# Tuning a minibinder against a bacterial histidine kinase domain

The target is a bacterial protein containing a signal transduction histidine kinase dimerisation/phosphoacceptor domain, and the starting design is a helical minibinder of 68 residues.

Target sequence: MMTGISTEDPTDFMTPAEQQLQELQQQLVTLHQNLRTMRHTVNNHLAVIMAMAELSQRNPAQYARFSQMCLEKAPQITSAIAKFSEMMDAAVKLHKESENPPPA

Starting design: FEMLGKHMKKQYKEYLEDGYSGSPEEFAKLKFKVLYEDLGEDYDNLDDFAASPEMQEAFDILLELANQ

Co-folded model of the target and the binder:
């Protein structure tokens, strides 16, 4: 008997399937934003590596700074890629579970 | 050098596809700010970082790469 408000506004009351689709669509939007963020992060690291590599060839006094930067940035690049890969793997698992709902 | 410029131009094109509207010079400044975030710990601010001769050379390299 607690139904009068919900039935007057159907947009407030989605079926479980419609809600699941909307959640999946939102996940895809979020994954795309995370992909762009990861790409920008990796490309920023690579851009400064490229600049410092060339600077070091023109000014060998900079090789120690460049080498240290590479040691710090390589794990950051690997971590950024791994973080996005984990997000994608989780989304794929969640999608597979939505196709095979719990004991139907 | 030429290969590095090809990679930088590809990154710039990817930014344009994502809606970036800056010139190659503005793109180089954007990348220089990232360099400051990485190496600027010993400087009080971006202006002091940019005033150092080696960092001005690094900016010139970023500009050259962006204009390839």
């Amino acid at each position: 008997m607690m139904t009068g408000i919900s039935t007057e506004d159907p947009t407030d009351f989605m079926t479980p399937a419609e809600q699941q689709l909307q959640e999946l669509q939102q996940q895809l939007v979020t994954l795309h934003q995370n992909l762009r963020t990861m790409r920008h992060t990796v490309n920023n690291h690579l851009a400064v590596i490229m600049a410092m590599a060339e600077l070091s060839q023109r000014n060998p006094a900079q090789y120690a700074r460049f080498s240290q930067m590479c040691l710090e940035k390589a794990p950051q690049i690997t971590s950024a890629i791994a973080k996005f890969s984990e997000m994608m793997d989780a989304a794929v698992k969640l999608h597979k579970e939505s196709e095979n709902p719990p004991p139907a | 050098f030429e290969m590095l410029g090809k990679h930088m131009k590809k990154q710039y094109k990817e930014y344009l596809e994502d809606g970036y509207s800056g010139s190659p010079e503005e793109f180089a400044k954007l990348k220089f700010k990232v360099l400051y975030e990485d190496l600027g710990e010993d400087y009080d601010n971006l202006d002091d970082f940019a005033a150092s001769p080696e960092m001005q050379e690094a900016f010139d390299i970023l500009l050259e790469l962006a204009n390839q």

All structures and binding changes here are computed predictions, with nothing measured in the lab.

Three binder helices meet a helical face of the target. Helix 1 runs from target M50 past A47 and N43 to H40 and R36. Helix 2 covers target N44, V48 and M52 and reaches K73, while helix 4 lies against target A51, L55 and R58. Each variant is made from the current lead, initially the starting design, and compared with it.

## 1. Y43L

Binder Y43 sits in a loop and only grazes target R65. With leucine there, the modelled interaction gets much weaker, and the variant has no reliable placement on the target. So slight a contact does not explain the loss, though the tyrosine may support the binder's own loop.

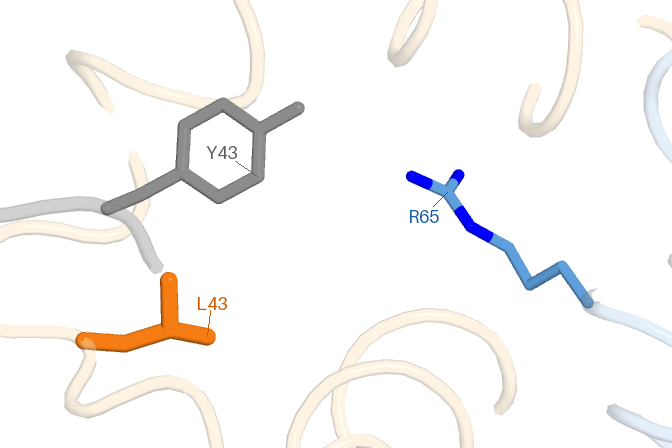
Y43L and target R65 on the earlier design's pose, with the old side chain gray, the new one orange and target residues blue. Only one of the repeated predictions is pictured each time, with dashes for its possible hydrogen bonds; the text follows the consensus of the predictions, so the two can differ.

## 2. D18N

In helix 1, binder D18 forms a salt bridge with target R36 and a hydrogen bond with target H40. Asparagine is expected to hurt badly, and the predicted binding mode becomes uncertain. The amide keeps aspartate's size but lacks its charge, which suggests that this basic patch needs an acid.

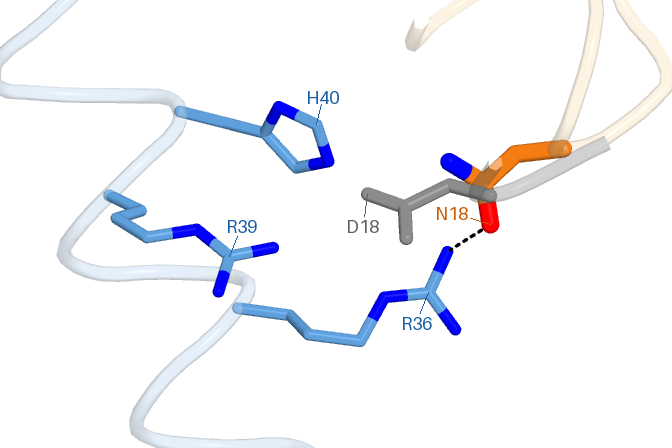
D18N with target R36, R39 and H40.

## 3. F1R, M55I and L62Y

Binder F1, at the N-terminus, rests against target E54. In helix 4, M55 brushes target M52, L55 and R65, and L62 meets target A51. Together the substitutions leave predicted binding about level, so the lead stays.

The binder shifts, R1 lands near the like charge of target R58, and neither I55 nor Y62 holds a contact. Binder M3 and L4 gain packing that may offset losses at M8, Y15 and K31.

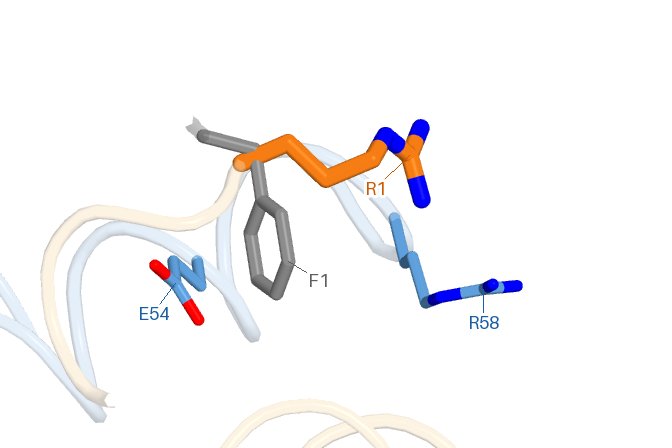
F1R with target E54 and R58.

## 4. F1R, V34L and M55D

Binder F1 contacts target E54, V34 in helix 2 lies against target N44 and V48, and M55 skims target M52, L55 and R65. The modelled interaction gets weaker, with no dependable pose. Leucine might crowd its site, or aspartate might sit poorly beside nonpolar side chains, but the effects cannot be separated.

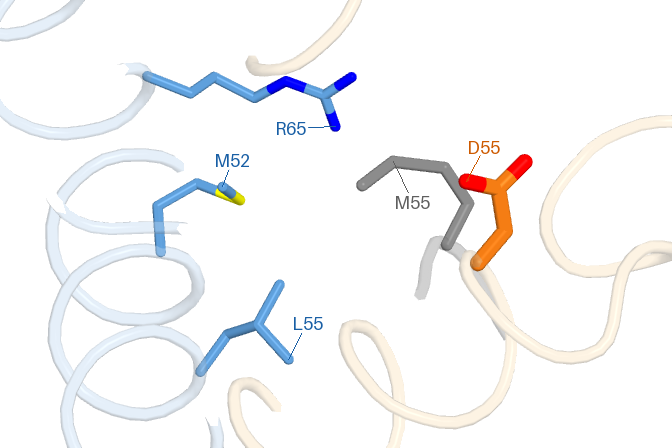
M55D on the earlier design's pose, with target M52, L55 and R65.

## 5. E54D

Binder E54, in helix 4, touches target Q62. Shortening it by one methylene is expected to help greatly, and this variant becomes the current lead.

In a shifted pose, D54 rests against target L55 and forms a salt bridge with target R58. Binder F1 gains contacts with both, plus a backbone hydrogen bond to target E54. The shorter acid probably favors this seating, which appears to outweigh lost hydrogen bonds from binder Y15 and D18 and lost packing by K31.

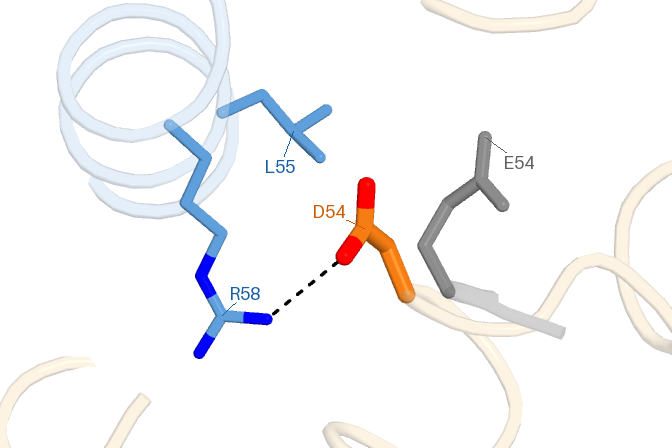
E54D with target L55 and R58, the old binder laid onto the new pose.

## 6. E64D

Binder E64, in helix 4, paired with target R58 at the start but has no lasting contact in the current lead. Aspartate here makes the modelled interaction far weaker and leaves the pose unresolved. Contacts offer no explanation, although aspartate's lower helix propensity could contribute. The same substitution can behave very differently at two positions.

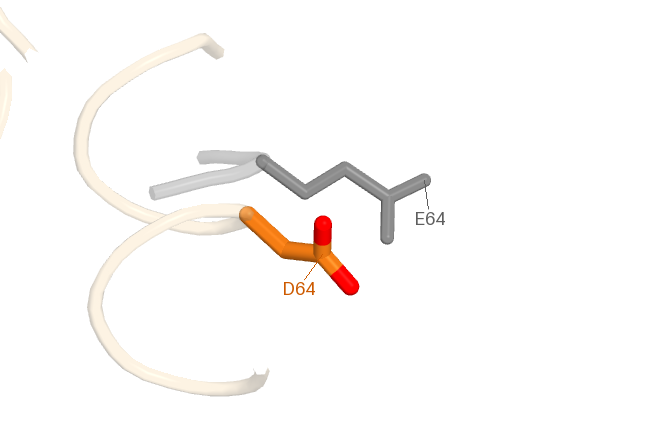
E64D on the earlier design's pose, with no target residue close enough to draw.

## 7. E2K, S21T and Q56K

Binder E2, in helix 1, is marginally in contact with target E54, while S21 in a loop and Q56 in helix 4 make no regular contact. Predicted binding hardly moves, and the lead is kept. K2 still only grazes target E54 and the other two remain unengaged, so the added positive charges apparently find no firm partner.

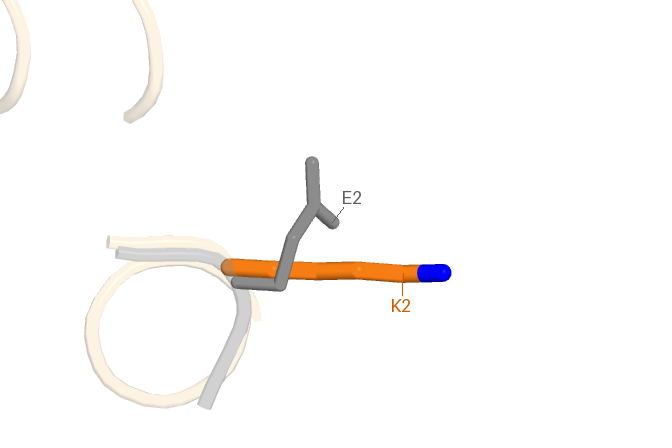
E2K, with no target residue close enough to draw.

## 8. M8F

In the current lead, M8 of helix 1 only just reaches target A47. Phenylalanine is expected to make little difference and is not adopted here. Its ring does settle against that alanine, but covering so small a side chain may add little.

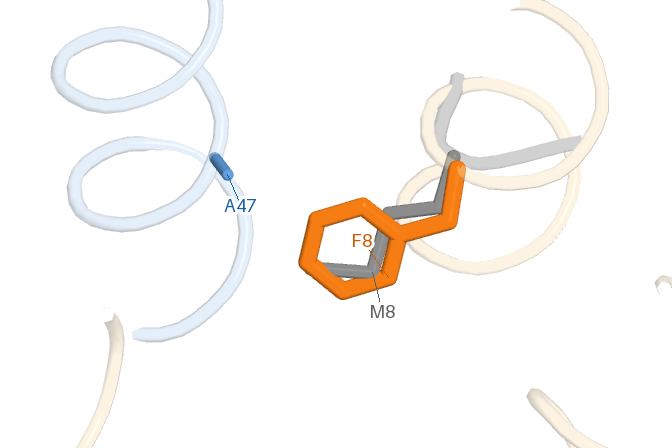
M8F with target A47.

## 9. E2K, M8F and A66L

Binder E2 and M8 lightly touch target E54 and A47, respectively, and A66 in helix 4 has no stable contact. The modelled interaction gets stronger, and all three substitutions enter the current lead.

F8 lies against target A47, K2 stays peripheral and L66 does not engage the target. Leucine might improve the binder's internal packing, but A66L is never tested alone, so the gain belongs to the combination.

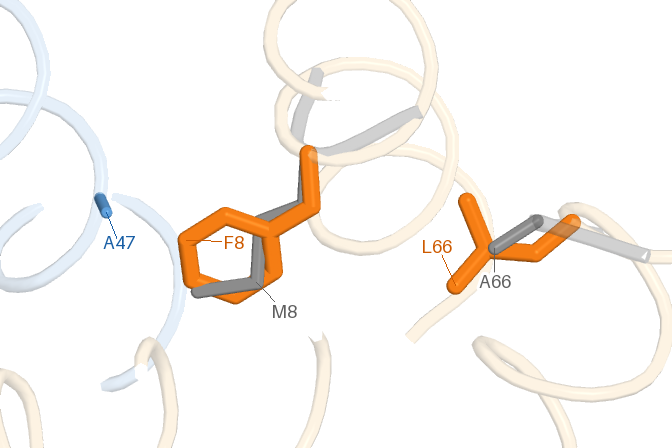
M8F and A66L with target A47.

## 10. Q56K

Binder Q56 has no consistent partner on the target. Lysine leaves the modelled interaction essentially unchanged and is not carried forward. K56 finds no partner either. Two salt bridges elsewhere disappear, binder D18 to target R39 and binder E41 to target R65, which suggests that not every ion pair is essential.

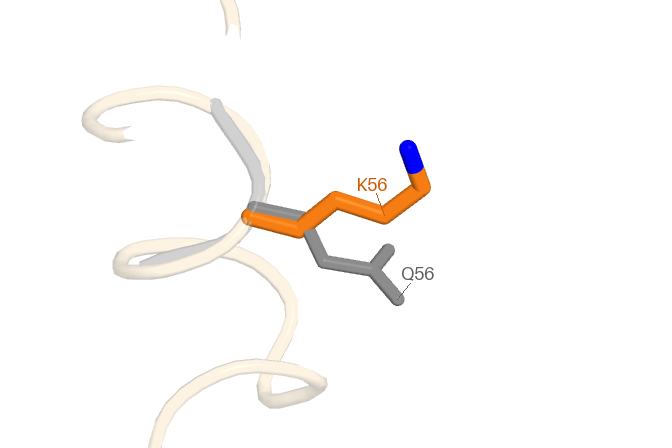
Q56K, with no target residue close enough to draw.

## 11. K2Y, H7A and F8K

All three positions lie in helix 1. Binder K2 grazes target E54, and F8 covers target A47. H7 hydrogen-bonds to the backbone of target N43 and lies against N43, A47 and M50. The combination is expected to hurt severely.

Y2 and A7 hold no contacts, and K8 only skims target N43, N44 and A47. Removing two rings from this largely nonpolar patch while adding a charge is a plausible cause, though no substitution is isolated.

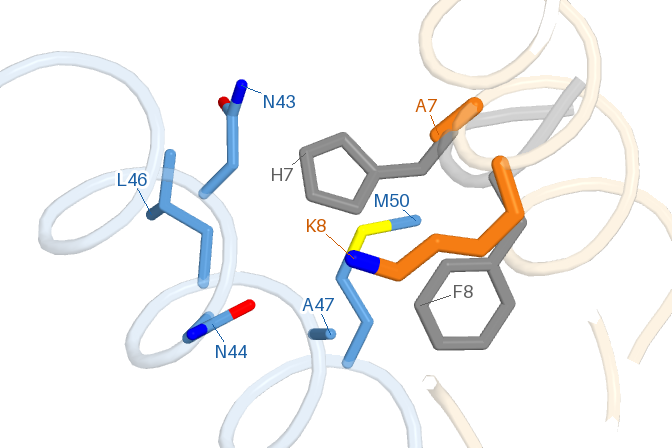
H7A and F8K with target N43, N44, L46, A47 and M50.

## 12. K31M

Binder K31, in helix 2, donates a hydrogen bond to target N44. With methionine, predicted binding holds about steady, and the lead keeps its lysine. M31 loses the contact, while binder E14 gains a hydrogen bond to target N43. The lysine's bond therefore seems dispensable or readily compensated.

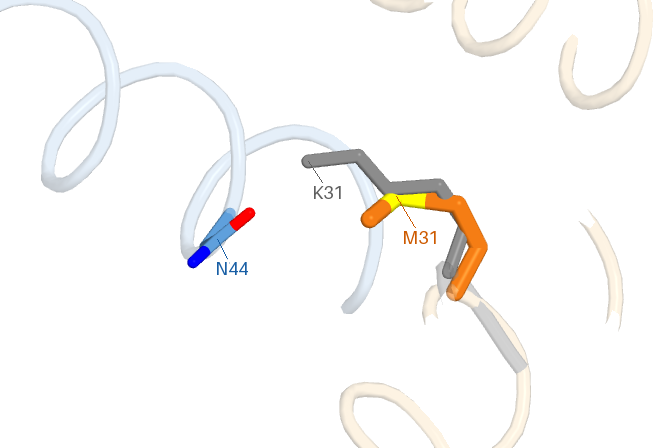
K31M with target N44.

## 13. L4V, V34T and D38Y

Binder L4 meets target A47 and A51, and V34 meets target N44. D38, in helix 2, touches target V48 and forms a salt bridge with target K73. The modelled interaction weakens sharply.

Yet V4 keeps its partners and adds target M50 and a backbone hydrogen bond to target E54. T34 still meets target N44, and Y38 lies against target V48 and K73 without the salt bridge. Binder L35 loses target A47. Tyrosine's bulk or the helix-disfavoring branches of valine and threonine could be responsible. Additional contacts do not guarantee a better prediction.

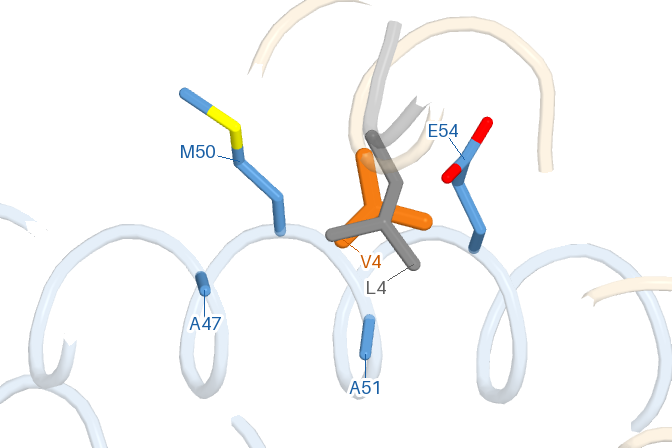
L4V with target A47, M50, A51 and E54.

## 14. F8V, Q11Y and V34T

Binder F8 lies against target A47, Q11 in helix 1 against target N43, and V34 against target N44. Changing all three is expected to hurt considerably.

V8 scarcely reaches target M50, Y11 spans target N43 and A47, and T34 adds a hydrogen bond to target N44. The pose shifts, and binder F1 loses its hydrogen bond to target E54 and its contacts with target L55 and R58. Losing that anchor may outweigh the gains. V34T appears in both this variant and the previous one, but never alone.

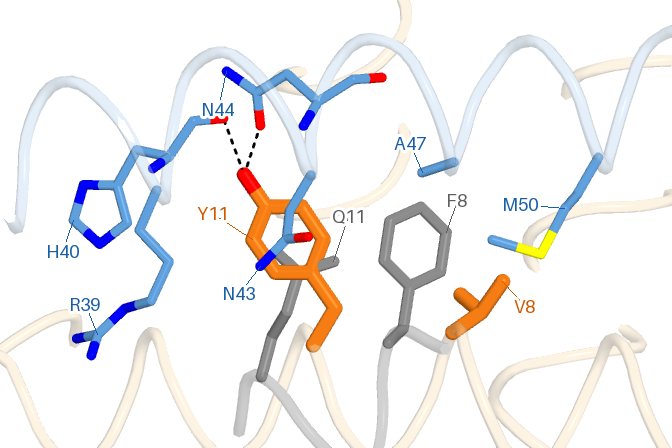
Q11Y and F8V with target R39, H40, N43, N44, A47 and M50.

## 15. K29R

Binder K29, in helix 2, makes no persistent contact with the target. Arginine is predicted to be about neutral, so the lead stands. R29 is equally unengaged, and conserving the charge probably disturbs little.

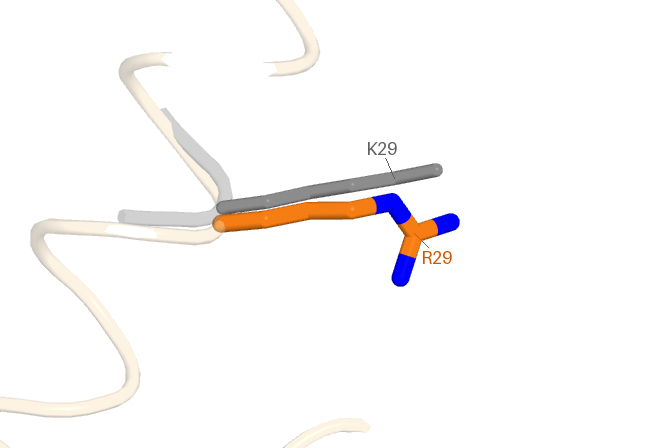
K29R, with no target residue close enough to draw.

## 16. D38N

Binder D38 sits against target V48 and pairs with target K73. The modelled interaction is much the same with asparagine, which is not adopted. N38 keeps the packing and replaces the salt bridge with a hydrogen bond to the same lysine. Unlike position 18, this site seems content with a neutral polar group.

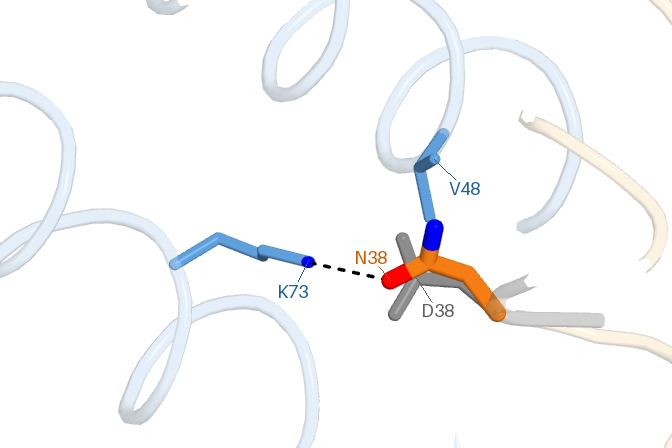
D38N with target V48 and K73.

## What the target wants from a binder

The best design is variant 9, carrying E2K, M8F, E54D and A66L. Its interface is confidently modelled, and its predicted binding is far stronger than that of the start.

Final design: FKMLGKHFKKQYKEYLEDGYSGSPEEFAKLKFKVLYEDLGEDYDNLDDFAASPDMQEAFDILLELLNQ

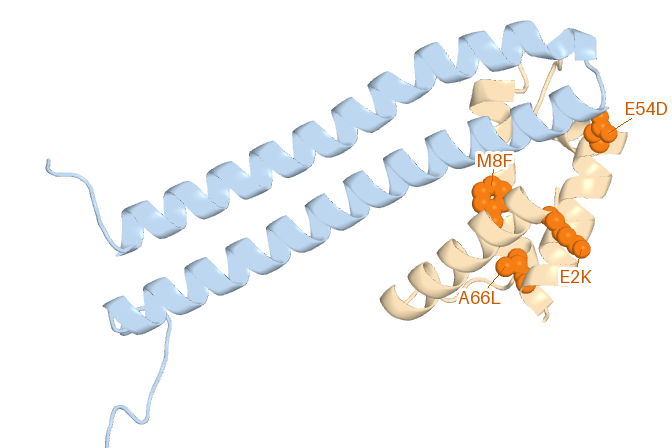
The final complex, with the target pale blue, the binder pale orange and side chains that differ from the start as orange spheres.

The predictions favor acids facing the target's arginines at both ends of the site. Binder D18 pairs with target R36 and R39, and the short D54 pairs with target R58. Single substitutions support both choices. Binder E14, E41 and E57 add salt bridges to target R39, R65 and R58, respectively, but are not varied.

Between these ends, the models favor nonpolar cover. Binder L4, F8, L35 and L39 shield the strip formed by target A47, V48, A51 and M52. H7 combines packing with a hydrogen bond to the target N43 backbone, and F1 lies across target E54, L55 and R58. Position 38 accepts a small acid or amide beside target K73, and positions 29, 31 and 56 tolerate the substitutions tried.

The predictions argue against neutralizing binder D18, stripping the rings from positions 7 and 8 together, or using either combination containing V34T. They also favor keeping binder Y43 and E64, whose replacements are costly even though these residues make little or no direct contact.